The starting design was an antibody Fv set against a bacterial YlxR domain-containing protein. Its heavy chain (HC) made most of the contacts, with the light chain (LC) alongside. All structures and binding outcomes described here were computed, not measured.

Target sequence: MKVKKIPLRMCTGCMEMKPKKELIRVVRSQDGEVSMDLTGKKSGRGAYICKDIECLEKAFKTKRLSRNLDAVIDEEIYNRLREEIINE

Starting design: VH: QVQLQQSGPRLVRPSQTLSLTCAISGDSISNEDNDWSWIRQSPSRGLEWLGRTYNNDGWNNDYAVSVKSRITVNPDTSRNQFTLQLNSVTPEDTALYYCARRTIGLGTPLPFYFDYWGQGTLVTVSS VL: QSALTQPASVSGSPGQSITISCTGTSSLIENNDFINWYQQHPDKAPKVLLYEVSKRASGVSSRFSGSKSGNTASLTISGLQAEDQADYHCSSYAKNGQIVFGGGTKLTVL

Predicted starting complex, target first:
């Protein structure tokens, strides 16, 4: 009997593969808005980060978040995402 | 080995819809590490990206601003292919059309560029 | 007209070095690490040479190098060979997932 794979995604901060349910999805909508996808239902281009402020900061500073979202992520957007993680 | 094979008509009349198909072998269209684009080339405009389809926890599209009102790019997961539909064409849509894969590396660290291209289809829009 | 400007043509003799420029805005070039270069021979699809400004794609000769300074990215080909005669395109991305290509440069090897 072979067990089905659990969906894995790479955290764009630490670059480690993790179960998708342990990650936060950040989404760029077709209209260019960047936000957290807390329900898993937002449409758009997604990127994944650990539920950890350090991983968000690394993904931002290395530009990997911008790359994976096909989006410009400035400090205002970063700070808003940071607050969303804290307020979870 | 990844290969993109294009098909579709080479002559389209003005005001009609240009339709092309890109069949994928050696990869899955649903692979979240890649997205799938149409790019055209003309002497007057060079290479021009038109749009993409991708699977990222669901199917989505991004379209170039210049054609957003006329373009649709659709995946067909059962045939492992994707299509371009460009409505209301004019002679200015005459170009060599390519499909291309772009690596984006959501599941693995991959370079961020168009690594596989179809063979190209010269589409003429003329009466 | 492309938002990335390349010279229409460049020429060089075998063994020489040549440079092809790609100039754009600060958002497309200076503040953007994802600038790529593609080589295109006649009747062929483009093939990536460089990505992330200066990284060579697999199998690409070390004769191809890339750099950027300010709002200009550059492709340099050293030890020019006859088979380098082709069109060269730079690319970058813009906001909302838009991809921008340069107008292309025809390299003639004399």
């Amino acid at each position: 009997m072979k067990v089905k794979k659990i969906p894995l995604r790479m955290c764009t901060g630490c670059m480690e593969m993790k179960p998708k349910k342990e990650l936060i999805r950040v989404v760029r909508s077709q209209d260019g808005e960047v936000s957290m996808d807390l329900t898993g239902k937002k449409s758009g281009r997604g990127a994944y980060i650990c539920k950890d402020i350090e991983c968000l900061e690394k993904a931002f500073k290395t530009k990997r978040l911008s790359r994976n979202l096909d989006a410009v992520i400035d400090e205002e957007i970063y700070n808003r995402l940071r607050e969303e993680i804290i307020n979870e | 080995q990844v290969q993109l094979q294009q098909s579709g008509p080479r002559l389209v009349r003005p005001s009609q819809t240009l339709s092309l198909t890109c069949a994928i072998s050696g990869d899955s269209i649903s692979n979240e590490d890649n997205d799938w684009s149409w790019i055209r080339q003309s002497p007057s405009r060079g290479l021009e990206w038109l749009g993409r389809t991708y699977n990222n926890d669901g199917w989505n599209n991004d379209y170039a601003v210049s054609v957003k009102s006329r373009i649709t790019v659709n995946p067909d997961t059962s045939r492992n292919q994707f299509t371009l539909q460009l409505n209301s064409v004019t002679p200015e849509d005459t170009a060599l059309y390519y499909c291309a894969r772009r690596t984006i590396g959501l599941g693995t660290p991959l370079p961020f560029y168009f690594d596989y291209w179809g063979q190209g289809t010269l589409v003429t829009v003329s009466s | 007209q492309s938002a990335l400007t390349q010279p229409a043509s460049v020429s060089g003799s075998p063994g020489q070095s040549i440079t092809i420029s790609c100039t754009g805005t600060s958002s497309l070039i200076e503040n953007n690490d994802f600038i790529n270069w593609y080589q295109q021979h006649p009747d062929k699809a483009p093939k990536v040479l460089l990505y992330e400004v200066s990284k060579r794609a697999s199998g690409v000769s070390s004769r191809f190098s890339g750099s950027k300074s300010g709002n200009t990215a550059s492709l340099t080909i050293s030890g020019l060979q006859a088979e380098d005669q082709a069109d060269y395109h730079c690319s970058s991305y813009a906001k909302n997932g838009q991809i921008v290509f340069g107008g292309g440069t025809k390299l003639t090897v004399l």

Numbering runs sequentially along each chain and follows no antibody scheme. Binder residues carry HC or LC, and residues without a prefix belong to the target.

CDR-H2 lay along the target's G44, R45 and G46 and reached R9, R25 and Y48. CDR-H3 met the helical residues R67 and N68 and the nearby loop residue D70. CDR-L1 also touched R67, while CDR-L3 contacted G32 and D70.

## Variant 1: HC E32I

HC E32, in CDR-H1, formed a salt bridge with R9. The model suggested that HC E32I left affinity for the target about where it was.

The isoleucine packed against R9, and HC L106 gained contacts with R9 and Y48, while HC D57 lost its salt bridge to R25. New packing may have offset the lost charge pairs. The starting design remained the current lead.

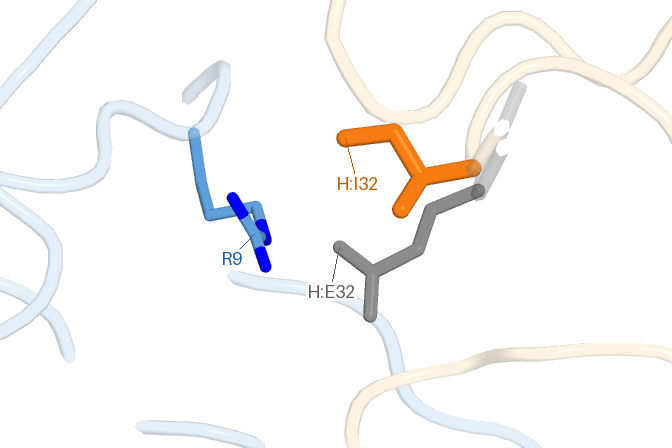
HC E32I beside R9, with the old side chain in gray, the new one in orange and the target's residues in blue. Each close-up shows one of several predicted models, with close polar atoms joined by dashes; only those that persist from model to model count as bonds in the text.

## Variant 2: LC Y93L

LC Y93, in CDR-L3, only grazed S66, R67 and A71. When it came to LC Y93L, predicted binding got better.

Leucine settled against D70, A71 and V72. Its branched aliphatic side chain probably fitted this partly nonpolar loop better than the bulky aromatic ring had. The variant became the current lead.

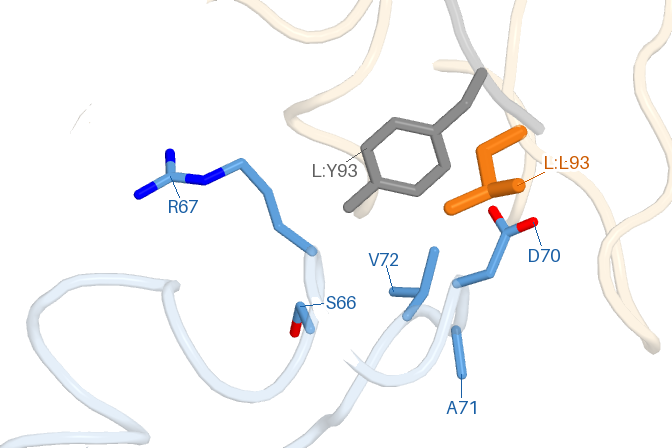
LC Y93L with the target's S66, R67, D70, A71 and V72.

## Variant 3: HC D57L

HC D57, in CDR-H2, paired with R9 and hydrogen-bonded to Y48. The short version for HC D57L: likely much worse binding.

The complex could not be modelled reliably, so the new contacts were unknown. Leucine has neither a charge nor a side-chain hydrogen-bond acceptor, which plausibly cost both interactions. The change was dropped.

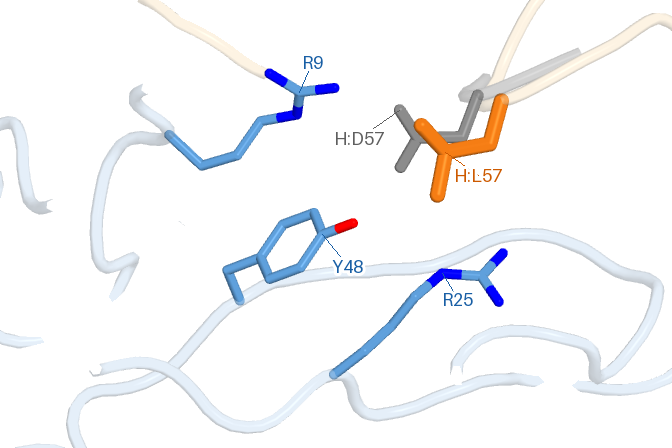
HC D57L with the target's R9, R25 and Y48.

## Variant 4: LC F34M

LC F34, in CDR-L1, rested against K63, S66 and R67. All told, the LC F34M variant was predicted to bind more weakly than the current lead.

Methionine made only a glancing contact with R67. A flat, rigid ring probably covered this surface better than a narrow, flexible chain could. Phenylalanine stayed.

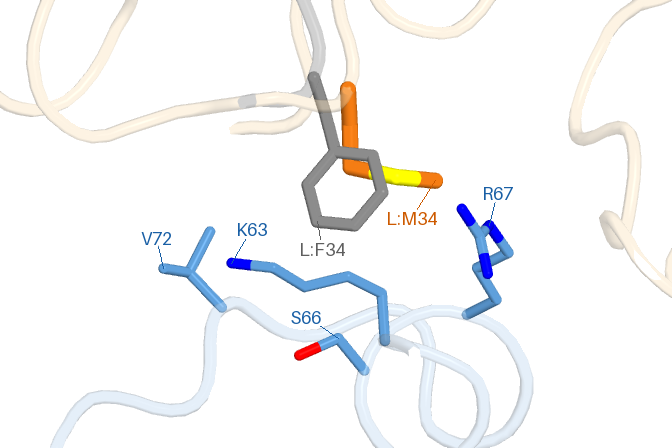
LC F34M with the target's K63, S66, R67 and V72.

## Variant 5: HC R102N

HC R102, in CDR-H3, formed a salt bridge with D70 while lying near the similarly charged R45. Consider HC R102N, which worsened computed binding sharply.

No dependable pose emerged. Asparagine is short and neutral, so the likely loss of the D70 salt bridge seems to have outweighed any relief from repulsion by R45. Arginine was retained.

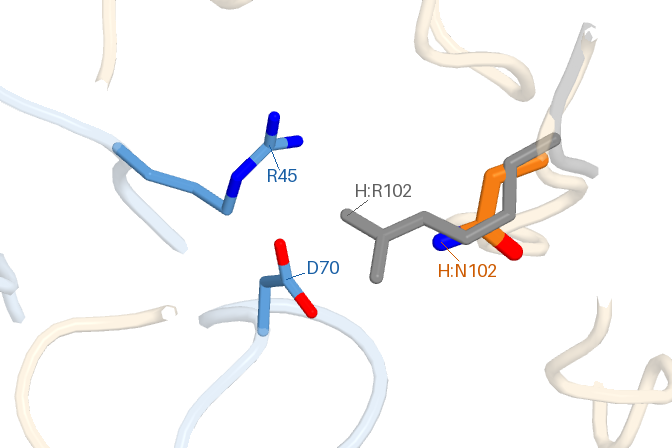
HC R102N with the target's R45 and D70.

## Variant 6: HC Y54E

HC Y54, in CDR-H2, lay against R45. The model suggested that HC Y54E left affinity far lower than before.

The binder's placement was too uncertain to read contacts from. Glutamate might seem a natural partner for arginine, but an aromatic ring offers arginine a broad face that a carboxylate cannot replace. HC D35 also already paired with R45, so another acid may have added little. Tyrosine stayed.

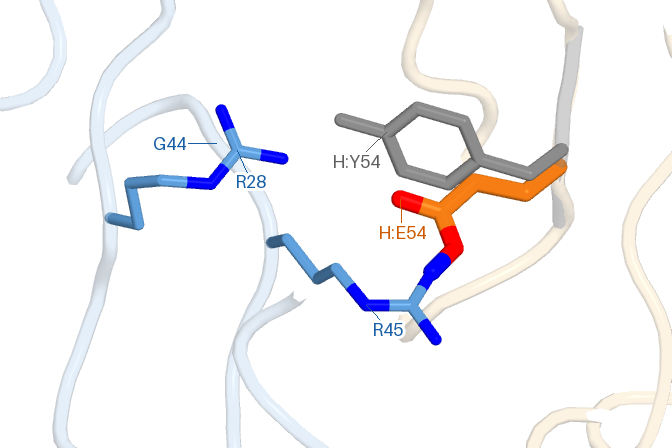
HC Y54E with the target's R28, G44 and R45.

## Variant 7: HC N56V

HC N56, in CDR-H2, packed against R45 and hydrogen-bonded to the backbone of G46. When it came to HC N56V, modelled binding got much worse.

Valine still touched R45 but could not bond to G46, and LC contacts with V72 and G32 disappeared. A nonpolar group probably suited this stretch of polar backbone poorly. The change was not kept.

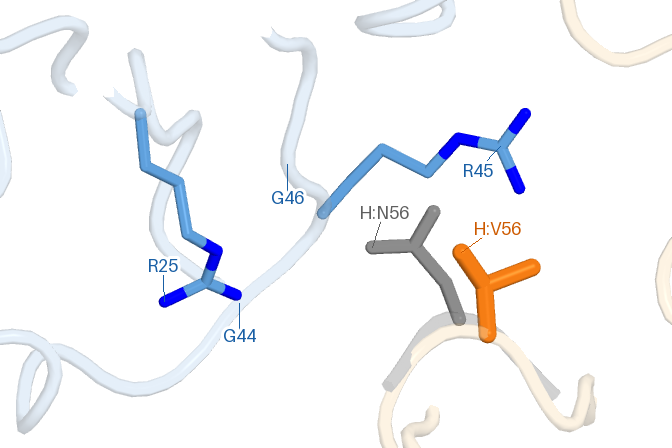
HC N56V with the target's R25, G44, R45 and G46.

## Variant 8: LC N96G

LC N96, in CDR-L3, sat against G32. The short version for LC N96G: likely much better binding.

The glycine backbone formed a hydrogen bond to R28, and LC K95 took over the contact with G32. Glycine takes little room and allows unusual backbone angles, which may have let the loop settle more favorably. This variant became the current lead, carrying LC Y93L + LC N96G.

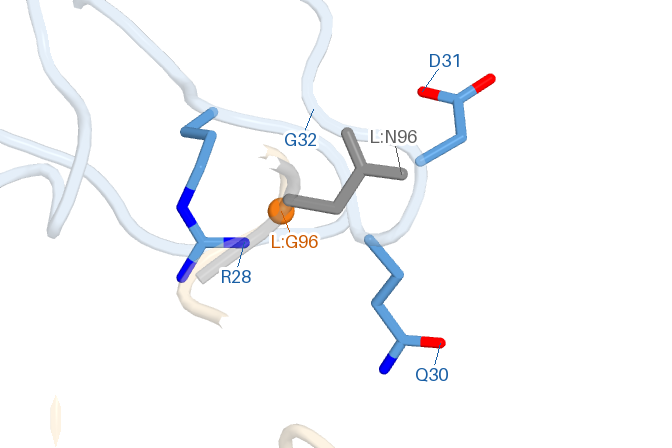
LC N96G with the target's R28, Q30, D31 and G32.

## Variant 9: HC N56D

In the current lead, HC N56 touched both R45 and G46 and kept its bond to the G46 backbone. All told, the HC N56D variant was expected to bind far more weakly.

Aspartate preserved that bond and the R45 contact, though packing against G46 and between LC L93 and V72 was lost. These small shifts did not explain so large a drop. One possibility is that a second negative charge beside HC D57 was costly to bury. Asparagine stayed.

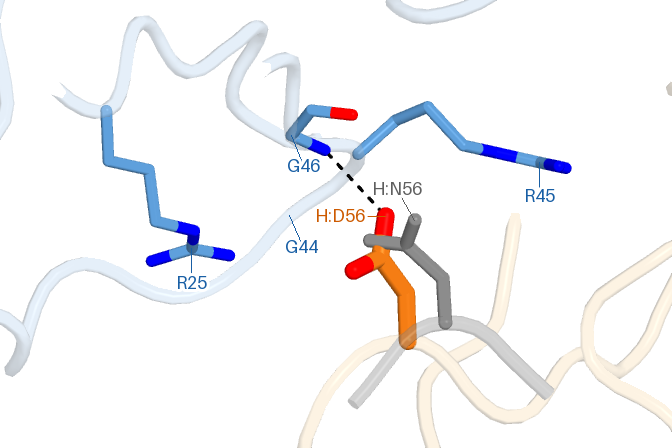
HC N56D with the target's R25, G44, R45 and G46.

## Variant 10: HC G107N

HC G107, in CDR-H3, only brushed M15 and R67. Consider HC G107N, which worsened predicted binding.

Asparagine scarcely reached M10, and LC F34 lost contact with K63. The loop may have given up glycine's flexibility for a polar group that gained little beside a methionine. The current lead was unchanged.

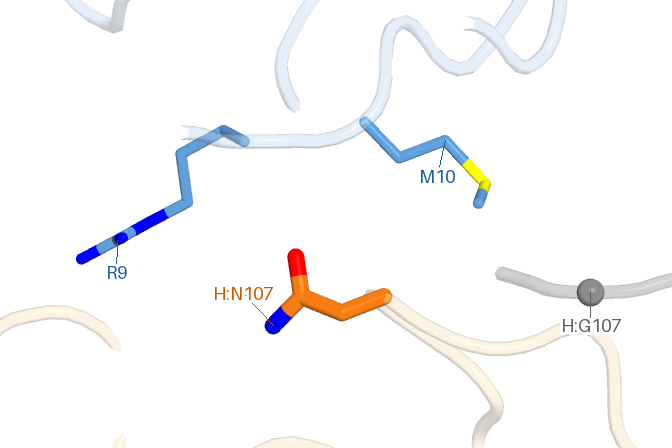
HC G107N near R9 and M10, with the old binder laid onto the new pose.

## Variant 11: HC R52W

HC R52, in CDR-H2, made a salt bridge with D70 close to the positive charges of R28 and R45. The model suggested that HC R52W left affinity much lower.

Tryptophan packed against D70 without pairing with its charge. New hydrogen bonds appeared elsewhere in CDR-H2, but LC contacts with K63 and V72 were lost. As at HC R102, the salt bridge appeared to be worth the nearby repulsion. Arginine was kept.

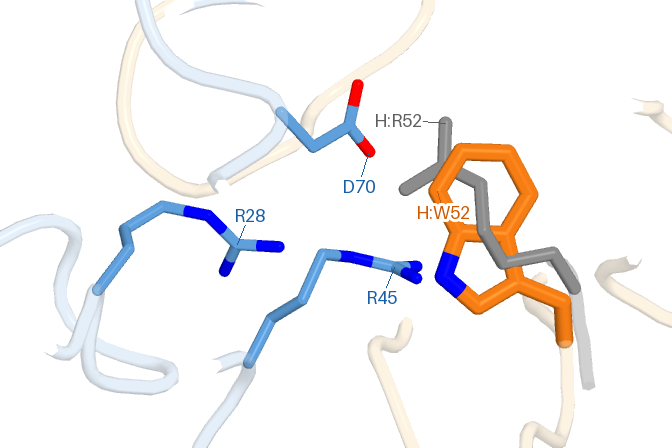
HC R52W with the target's R28, R45 and D70.

## Variant 12: HC N56Q

HC N56 still lay against R45 and G46, its amide bonded to the G46 backbone. When it came to HC N56Q, computed binding got worse.

Glutamine kept both interactions with G46 but left R45, which HC I104 now touched. The penalty was smaller than with valine or aspartate, suggesting that the site preferred a neutral amide, ideally of asparagine's length. The change was dropped.

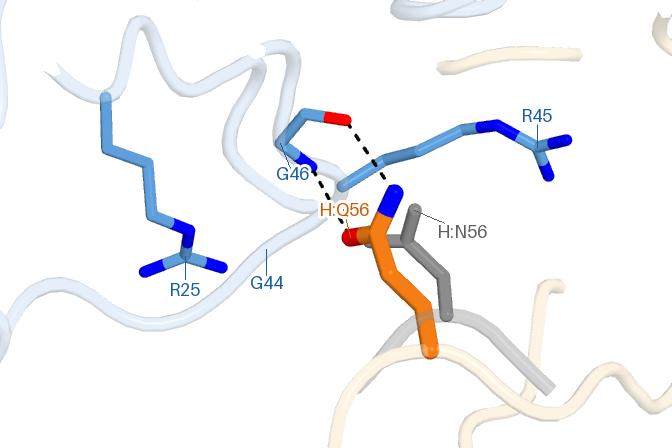
HC N56Q with the target's R25, G44, R45 and G46.

## Variant 13: LC L93V

LC L93 rested on D70, A71 and V72. The short version for LC L93V: likely far worse binding.

Valine only just reached D70. Packing elsewhere against K63, R67 and N68 was lost too, although CDR-H2 gained polar contacts. Since leucine also outranked tyrosine, reach and shape probably mattered more than hydrophobicity alone. Leucine stayed.

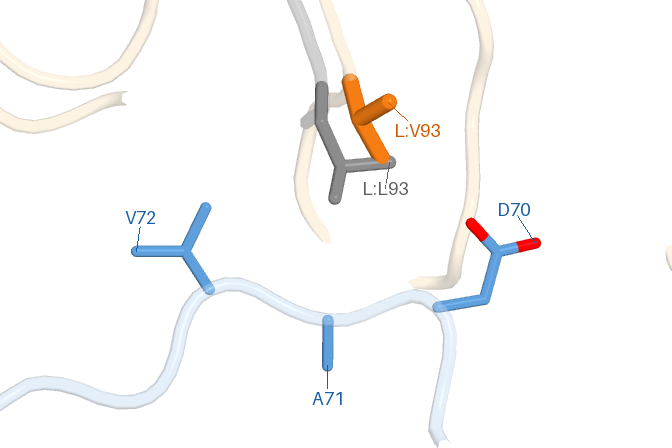
LC L93V with the target's D70, A71 and V72.

## Variant 14: HC G107Y

HC G107 still made only faint contact with M15 and R67. All told, the HC G107Y variant was predicted to bind more strongly.

Tyrosine packed against M10 and M17, while HC Y54 gained a hydrogen bond to the R45 backbone and HC N60 one to S43. Aromatic rings pair well with methionine, and this one apparently covered a patch that glycine and asparagine could not. The variant became the current lead.

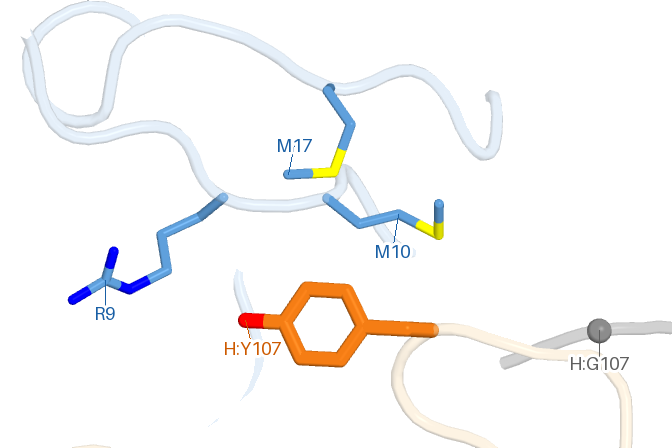
HC G107Y near R9, M10 and M17, with the old binder laid onto the new pose.

## Variant 15: HC N61H

HC N61, in CDR-H2, hydrogen-bonded to Q30 through its backbone. Consider HC N61H, which left modelled binding about the same.

Histidine kept that bond and added a side-chain bond to Q30. Such a bond may gain little if it merely replaces one to water. The change was not carried forward.

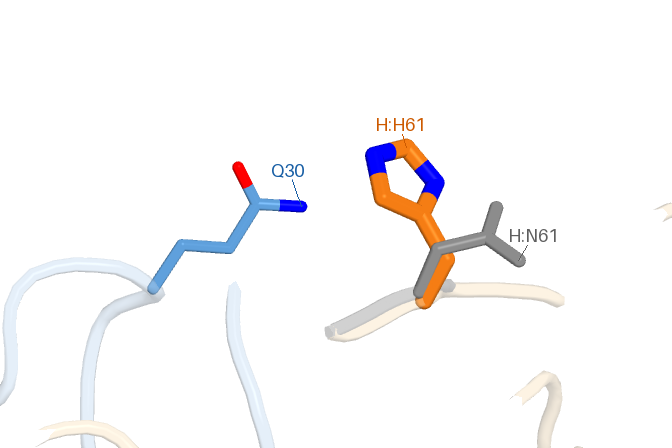
HC N61H with the target's Q30.

## The final design and what the target wants

The best design overall carried LC Y93L + LC N96G + HC G107Y. It was predicted to bind far better than the start, and its interface was modelled with confidence.

Final design: VH: QVQLQQSGPRLVRPSQTLSLTCAISGDSISNEDNDWSWIRQSPSRGLEWLGRTYNNDGWNNDYAVSVKSRITVNPDTSRNQFTLQLNSVTPEDTALYYCARRTIGLYTPLPFYFDYWGQGTLVTVSS VL: QSALTQPASVSGSPGQSITISCTGTSSLIENNDFINWYQQHPDKAPKVLLYEVSKRASGVSSRFSGSKSGNTASLTISGLQAEDQADYHCSSLAKGGQIVFGGGTKLTVL

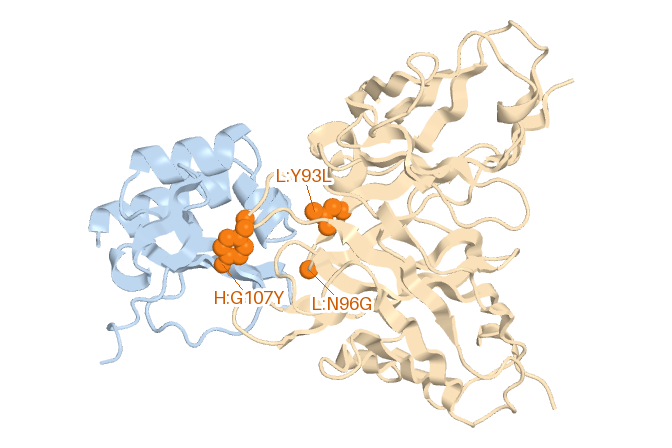
The whole final complex, with the target in pale blue, the binder in pale orange and the side chains that differ from the start as orange spheres.

The predictions favored matched charges: arginines at HC 52 and HC 102 for D70, and aspartate at HC 57 for R9, with a hydrogen bond to Y48. Along R45 and G46, they favored an aromatic ring at HC 54 and a short, neutral amide at HC 56.

Around these positions, they favored close fit: phenylalanine at LC 34 against S66 and R67, leucine at LC 93 against D70 to V72, and tyrosine at HC 107 against M10 and M17. Glycine was preferred at LC 96, where the backbone met R28. HC 32 and HC 61 each tolerated the one change tried, without gain.

They argued against trading the salt bridges of HC 52, HC 57 or HC 102 for neutral side chains, placing acids at HC 54 or HC 56, or making HC 56 longer or nonpolar. They also disfavored side chains that barely reached their patch, such as methionine at LC 34, valine at LC 93 and asparagine at HC 107.